# Antibody substitutions against a Bacillota helix-turn-helix protein

The target is an HTH cro/C1-type domain-containing protein from Bacillota.

Target sequence: MTDTLEIKKIIRMKGFTLDTLSKKIGISRTSLSYKINNIVEFNAQEIKHIQKILELSNEQRDHIFFAEAVDK

Starting antibody Fv, numbered sequentially along each chain: VH: QVQLVQSGAEVKKPGSSVKVSCKASGGIISSLAISWVRQAPGQGLEWMGWIISSLGMTNYAQKFQGRVIITADESSNTAYMELNSLKSEDTAVYYCAKARQLSRRGSSSSRIFALEIWGQGTMVTVSS VL: DIVLTQTPLSLPVSLGDQASISCRSSQSYVDSNGNSRLHWYLQKPGQSPKLLIYKTSNRYSGVPDRFSGSGSGTDFTLKISRVEAEDLGVYFCSQMDDYAKITFGAGTKLELK

Modelled complex:
Amino acid sequence: MTDTLEIKKIIRMKGFTLDTLSKKIGISRTSLSYKINNIVEFNAQEIKHIQKILELSNEQRDHIFFAEAVDK
Amino acid sequence: QVQLVQSGAEVKKPGSSVKVSCKASGGIISSLAISWVRQAPGQGLEWMGWIISSLGMTNYAQKFQGRVIITADESSNTAYMELNSLKSEDTAVYYCAKARQLSRRGSSSSRIFALEIWGQGTMVTVSS
Amino acid sequence: DIVLTQTPLSLPVSLGDQASISCRSSQSYVDSNGNSRLHWYLQKPGQSPKLLIYKTSNRYSGVPDRFSGSGSGTDFTLKISRVEAEDLGVYFCSQMDDYAKITFGAGTKLELK
């Protein structure tokens, strides 16, 4: 699961908007918003690409994208 | 376990509207991702839209955009699907279904995928 | 839009046969582990659909182990190792796109010869 608040904070701190980040990743802004909000999943290539663009360490990547999930 | 119970069969005239209800038990409707899916006689399944009311989100299939309204009422623990400007081709069984959901602990965000719990269906017949 | 193509549309079997149903998607949607958002449902006559398999290969609770799902990319298969009478009905594949919109295949009717 994605830590929605943390990734949004880092996006803003690195000077991106959802619009500019989505263009760099090669997906629509709507698709990026849905993935950040956990409605649909990121794939592995998208996570790697975001990690590179936002300059995330492996620890930050794991904390952000692989947070523990519970059944609702 | 979540259960979904739908309102009874309806017979409607062309040009009118129908509002089908879907009452949840064993769960809180506002936290559930509820889809509406219809099936015309002898035909396959057709997704119409979903709602996650705790997130303030709805999503409609393009075919139904402008004709369908999906809502949820927390006080009655009930979701609704309203289809306007009915035509004979809208004759179908209408299902509500709850998606399987995962969330992060302490978060309102929700991953949704397969439709795991289905209502019993509501037959809507549109005839002149 | 996603197109899901199921084959065959009708599958006549004898009880005890192995059955195999194909679903091909016009586009691939996978998670970080490579598992696709592809799901399988069974609708028995006069009943609501029931979830069988979610995310390519995960059996839903209460689904017998004679059901298995597999596939990758755009090509997916549902297999039944030994068909029983309660397995008869229509099988639908389904997928969600990146806009969280759902598509169903046209269905495969599993029926007695």
């Amino acid at each position: 699961m994605t830590d929605t608040l943390e990734i949004k904070k880092i996006i803003r701190m690195k000077g991106f908007t959802l619009d500019t980040l989505s263009k760099k990743i090669g997906i629509s802004r709507t698709s990026l918003s849905y993935k950040i909000n956990n409605i649909v999943e990121f794939n592995a290539q998208e996570i790697k690409h975001i990690q590179k663009i936002l300059e995330l360490s492996n620890e930050q990547r794991d904390h952000i994208f692989f947070a523990e999930a519970v059944d609702k | 376990q979540v259960q979904l119970v739908q309102s009874g069969a309806e017979v409607k005239k062309p040009g009118s509207s129908v509002k089908v209800s879907c009452k949840a038990s064993g769960g809180i409707i506002s936290s559930l991702a509820i889809s509406w899916v219809r099936q015309a006689p002898g035909q396959g399944l057709e997704w119409m839209g979903w709602i996650i009311s705790s997130l303030g989100m709805t999503n409609y299939a393009q075919k139904f955009q402008g004709r369908v309204i999906i809502t949820a009422d927390e006080s009655s623990n009930t979701a609704y699907m309203e289809l306007n400007s009915l035509k004979s081709e809208d004759t179908a069984v209408y299902y509500c279904a709850k998606a399987r959901q995962l969330s992060r602990r302490g978060s309102s965000s929700s991953r949704i995928f397969a439709l795991e719990i289905w209502g019993q269906g509501t037959m809507v017949t549109v005839s002149s | 839009d996603i197109v899901l193509t199921q084959t065959p549309l009708s599958l006549p079997v004898s009880l005890g046969d192995q059955a195999s149903i194909s679903c091909r998607s016009s586009q691939s949607y996978v998670d970080s582990n490579g598992n696709s958002r592809l799901h399988w449902y069974l609708q028995k006559p006069g009943q609501s659909p029931k979830l069988l398999i979610y995310k390519t290969s995960n059996r839903y609770s209460g689904v017998p182990d004679r059901f298995s799902g597999s596939g990758s990319g755009t090509d997916f298969t549902l297999k039944i190792s030994r068909v029983e009478a309660e397995d008869l009905g229509v099988y639908f594949c389904s997928q969600m796109d990146d806009y969280a919109k759902i598509t169903f295949g046209a269905g495969t009717k599993l029926e007695l010869k």

All structures and changes in binding here are computed, not measured.

## The heavy chain and the target's tail

Design 1 makes heavy N59F/S103D. Heavy N59 grazes target Y34, while heavy S103 rests against target K72 and shares a backbone hydrogen bond with target V70. Should it bind worse than the reference, the best design so far?

Result: No, predicted binding is about the same. Heavy F59 packs against target Y34, and heavy D103 adds a salt bridge to target K72. Losses elsewhere, including heavy W50's contact with target I39, may offset these gains.

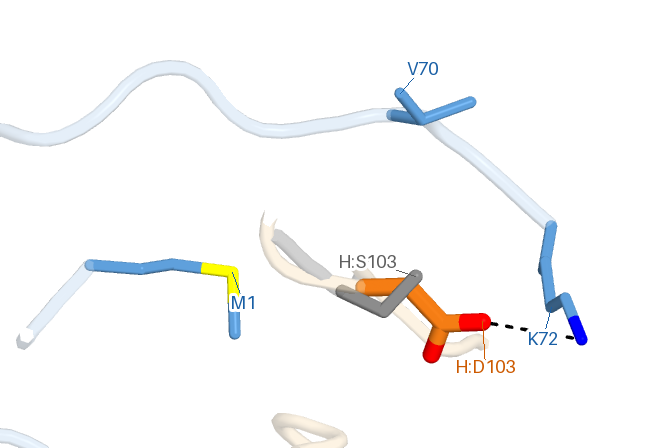
Heavy S103D with target M1, V70 and K72, showing the old side chain in gray, the new in orange and the target in blue. Dashes in these pictures mark polar contacts in a single prediction; the discussion ignores those that don't recur across predictions.

Design 2 makes heavy Q101L/S103G, replacing residues that form backbone hydrogen bonds with target K72 and V70, respectively. Is it predicted to be the better binder?

Result: No, it is predicted comparable. Both bonds disappear, suggesting that this grip on the tail contributes little.

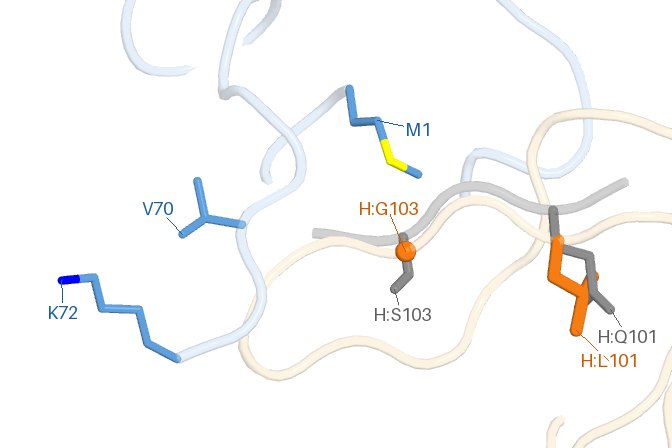
Heavy Q101L/S103G with target M1, V70 and K72.

Design 3 makes heavy L102M, where the leucine lies against target D71. If only improvements are kept, does it qualify?

Result: It doesn't; predicted binding is flat. Methionine settles against target A69 and V70 instead, apparently an even trade.

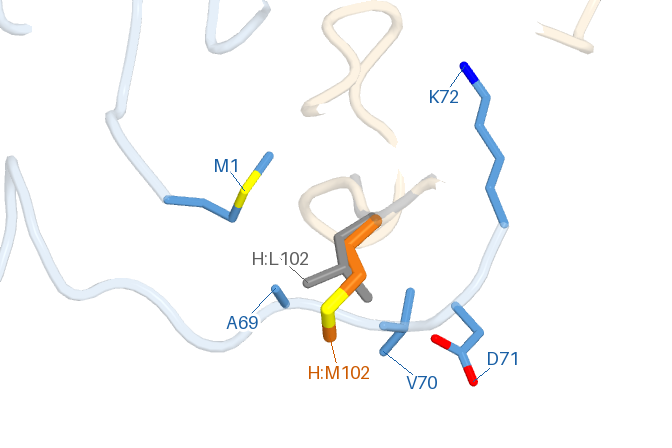
Heavy L102M with target M1, A69, V70, D71 and K72.

Design 4 makes heavy Q101R, at the residue bonded to target K72's backbone. Should it count as a gain in binding?

Result: No, it is predicted neutral. Arginine only brushes target D71 and K72, forming no salt bridge. The starting design remains the reference.

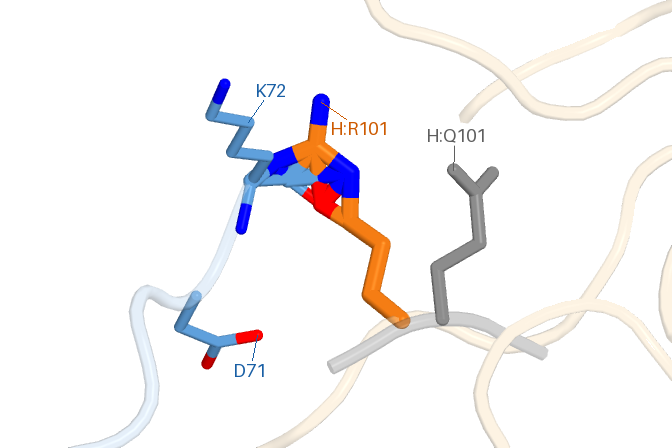
Heavy Q101R with target D71 and K72.

## The target's N38–F42 loop

Design 5 makes heavy R111Y in CDR-H3. The arginine contacts target M1, N38 and E41, with a backbone hydrogen bond to N38. Should it bind worse than the reference?

Result: No, it is predicted to bind better and becomes the reference. Tyrosine keeps the backbone bond and packs against target I39, while heavy S110 gains contact with target N38. An aromatic ring covering the hydrophobic isoleucine plausibly explains the gain.

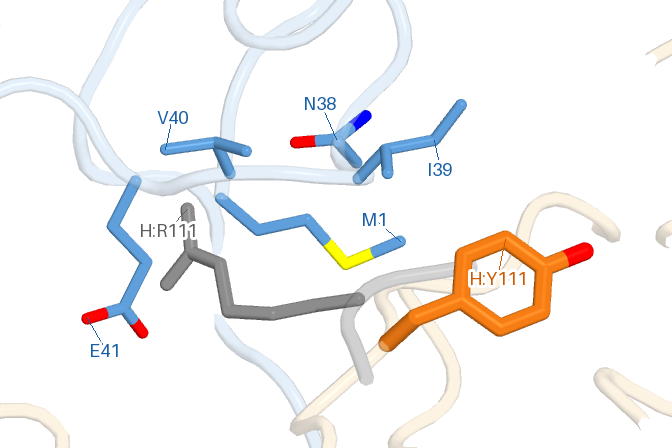
Heavy R111Y with target M1, N38, I39, V40 and E41.

Design 6 makes light D31N in CDR-L1, where the aspartate sits against the similarly charged target E41. Is it predicted to be the better binder?

Result: No, it is predicted comparable. Asparagine keeps the contact without the charge, but light Y99 loses touch with target T30. The repulsion may cost little, perhaps because light K55 already pairs with target E41.

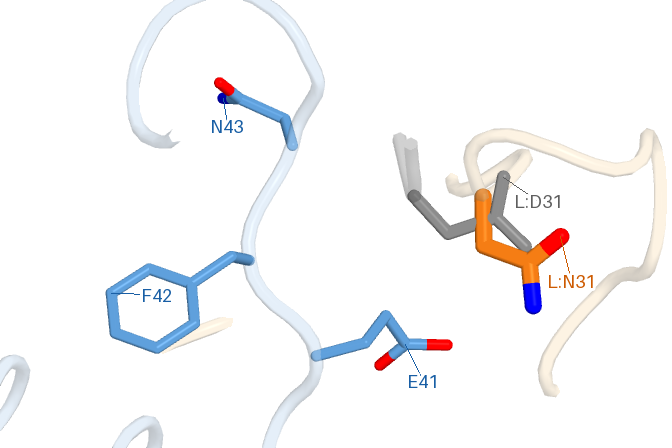
Light D31N with target E41, F42 and N43.

Design 7 makes light S32A, where the serine shares a backbone hydrogen bond with target F42. Does it qualify as an improvement?

Result: It qualifies; predicted binding goes up, making this the reference. Alanine retains the bond and packs against target F66. A methyl group probably suits this nonpolar neighbor better than a hydroxyl does.

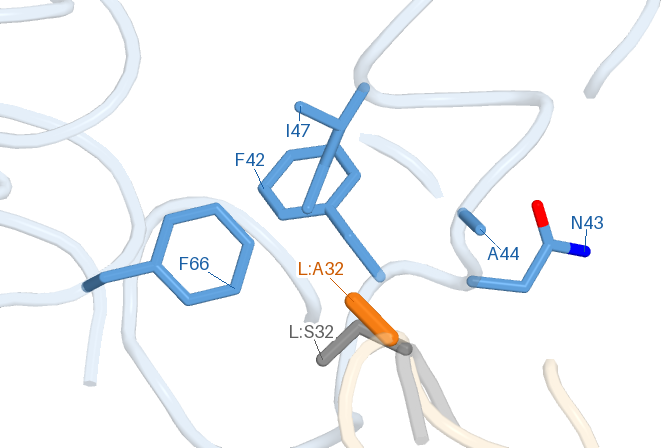
Light S32A with target F42, N43, A44, I47 and F66.

## Around target Y34 and I39

Design 8 makes heavy W50F/N59L in CDR-H2. Heavy W50 packs against target Y34 and I39, while heavy N59 only skims that tyrosine. Should it count as a gain in binding?

Result: No, it is predicted to lose binding. Heavy F50 hardly reaches target I39, heavy L59 makes only slight contact with target Y34, and heavy I52 loses its hold on target I39. Thinner hydrophobic packing is the likely cause, though neither substitution is tested alone.

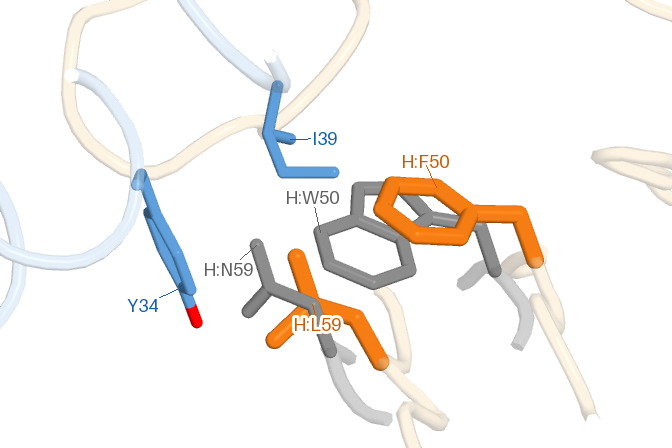
Heavy W50F/N59L with target Y34 and I39.

Design 9 makes heavy F113V, replacing a CDR-H3 ring that rests on target I39. Should it bind worse than the reference?

Result: Yes, it is predicted to bind worse. Valine scarcely reaches target I39, and heavy Y111 also loses that contact. New hydrogen bonds from heavy R104 to the target backbone apparently cannot make up for the lost packing.

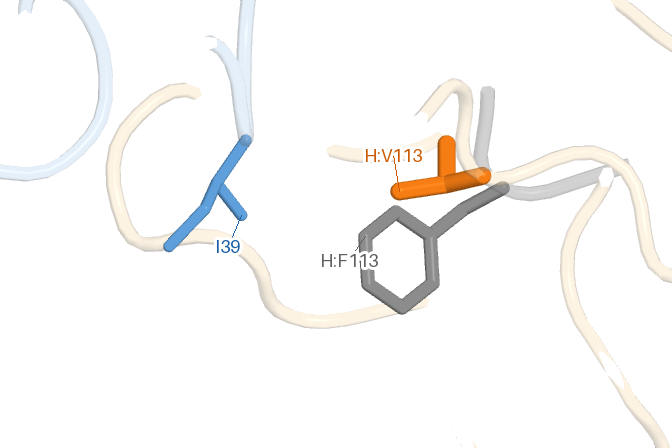
Heavy F113V with target I39.

Design 10 makes light K55S/Y99W. Light K55 forms a salt bridge with target E41, and light Y99 lies against target S28. Is it predicted to be the better binder?

Result: No, it is predicted worse. The salt bridge vanishes, as does light R37's hydrogen bond to target E41's backbone, and light W99 merely grazes target S28 and Y34. Releasing the glutamate is a plausible cause, but either substitution could contribute.

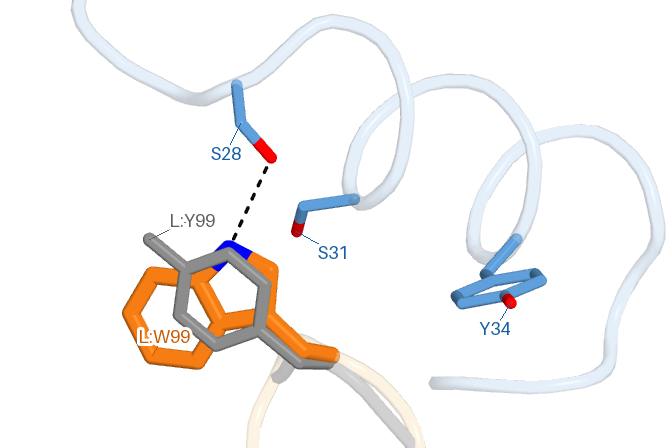
Light Y99W with target S28, S31 and Y34.

Design 11 makes heavy Y111Q, where the tyrosine covers target I39 and bonds to target N38's backbone. Does it qualify as an improvement?

Result: It doesn't; predicted binding goes down. Glutamine preserves the backbone bond but loses the packing, which supports the ring as the useful feature here.

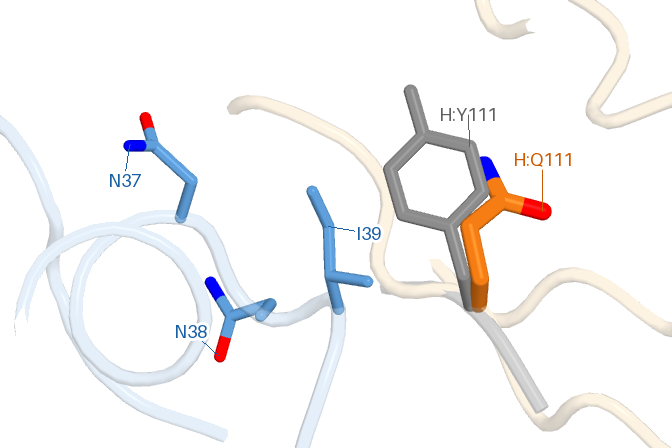
Heavy Y111Q with target N37, N38 and I39.

## The CDR-H3 and CDR-L3 loops

Design 12 makes heavy S103R, where the serine bonds to target V70's backbone and touches target K72. Should it count as a gain in binding?

Result: No, it is predicted neutral. Arginine stays against target K72 but loses the backbone bond, again suggesting a tolerant position.

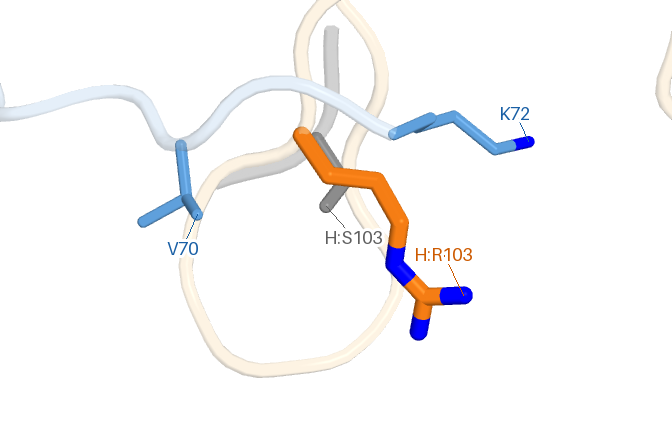
Heavy S103R with target V70 and K72.

Design 13 combines heavy S103R with light Y99D. Heavy S103 contacts target V70 and K72, and light Y99 packs against target S28. Should it bind worse than the reference?

Result: No, it is predicted to bind better and becomes the reference. Heavy R103 keeps the backbone bond to target V70, while light D99 hydrogen-bonds to target S28. Since heavy S103R alone is neutral, the aspartate probably drives the gain, its carboxylate suiting the serine hydroxyl, though the pair may act together.

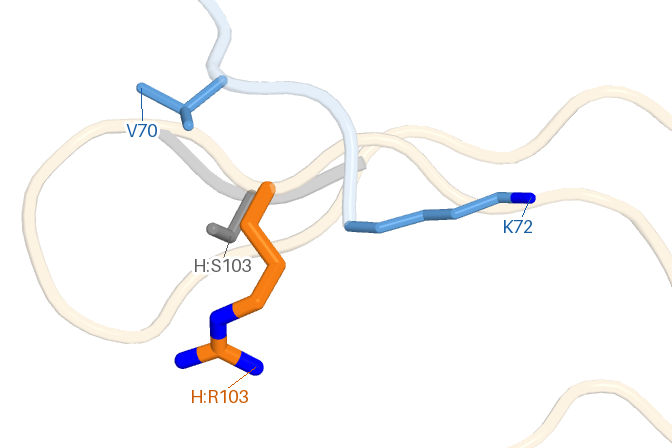
Heavy S103R with target V70 and K72.

Design 14 makes heavy F113W, where the phenylalanine packs against target I39. Is it predicted to be the better binder?

Result: No, it is predicted comparable. Tryptophan keeps the packing and adds a hydrogen bond to target I39's backbone. Heavy I52, heavy M57 and light M96 lose contacts with target I39, Y34 and V40, respectively, perhaps cancelling the benefit.

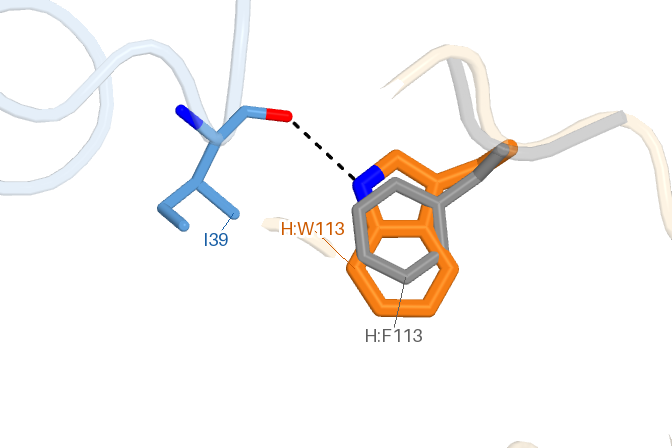
Heavy F113W with target I39.

Design 15 makes heavy A114D, at a CDR-H3 residue with no lasting target contact. Does it qualify as an improvement?

Result: It doesn't; predicted binding goes down. Aspartate makes no lasting contact either, so the contacts leave this unexplained. The added charge might disturb the loop.

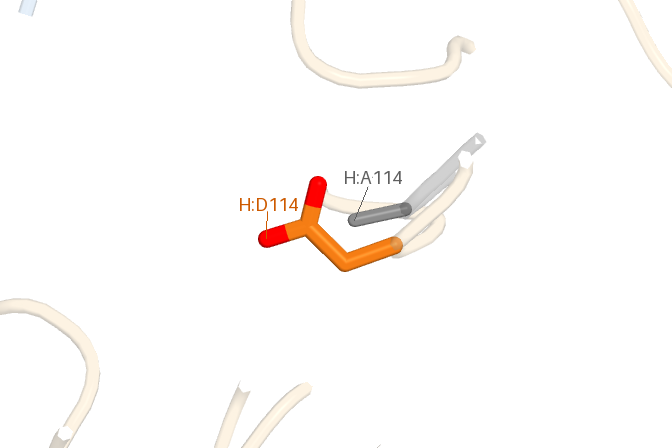
Heavy A114D, with no target residue close enough to draw.

Design 16 combines heavy I112L with light D99E. Heavy I112 has no stable target contact in this reference, and light D99 hydrogen-bonds to target S28. Should it count as a gain in binding?

Result: No, it is predicted neutral. Heavy L112 just brushes target E41, and light E99 keeps the hydrogen bond, so either acid seems to serve.

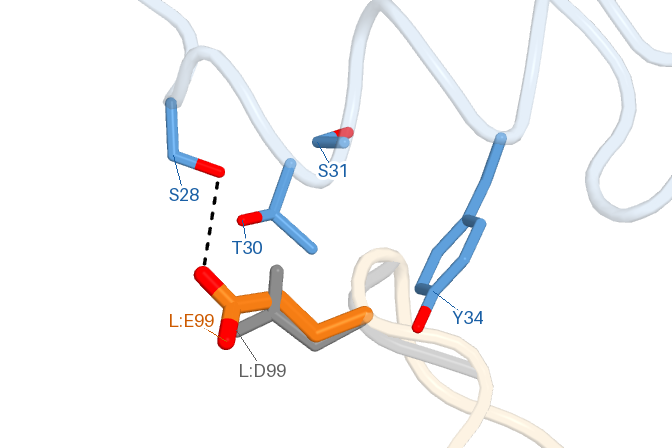
Light D99E with target S28, T30, S31 and Y34.

## The whole interface

Design 13 is the overall best, carrying heavy S103R/R111Y and light S32A/Y99D. It is predicted to bind far better than the starting design, with a confidently modelled interface.

Final sequence: VH: QVQLVQSGAEVKKPGSSVKVSCKASGGIISSLAISWVRQAPGQGLEWMGWIISSLGMTNYAQKFQGRVIITADESSNTAYMELNSLKSEDTAVYYCAKARQLRRRGSSSSYIFALEIWGQGTMVTVSS VL: DIVLTQTPLSLPVSLGDQASISCRSSQSYVDANGNSRLHWYLQKPGQSPKLLIYKTSNRYSGVPDRFSGSGSGTDFTLKISRVEAEDLGVYFCSQMDDDAKITFGAGTKLELK

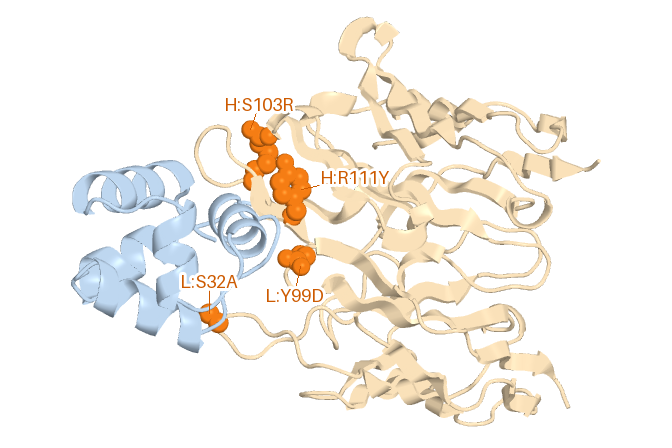
The final complex, with the target pale blue, the binder pale orange and side chains that differ from the start as orange spheres.

The predictions favor a hydrophobic cluster around target I39 and Y34, with aromatic rings at heavy 111 and 113 and probably tryptophan at heavy 50, supported by heavy I52, L55 and M57. They also favor alanine at light 32 beside target F66 and, less certainly, an acid at light 99 facing target S28.

Target E41 appears to want positive partners, here light K55 and R37. Other modelled salt bridges, not tested directly, join light D98 to target K35, heavy R104 to target D3 and heavy R100 to target D71. Heavy 101–103, along the target's tail, tolerate varied side chains with little predicted change.

The predictions argue against shrinking the rings around target I39, placing aspartate at heavy 114 and, more tentatively, removing the lysine that pairs with target E41.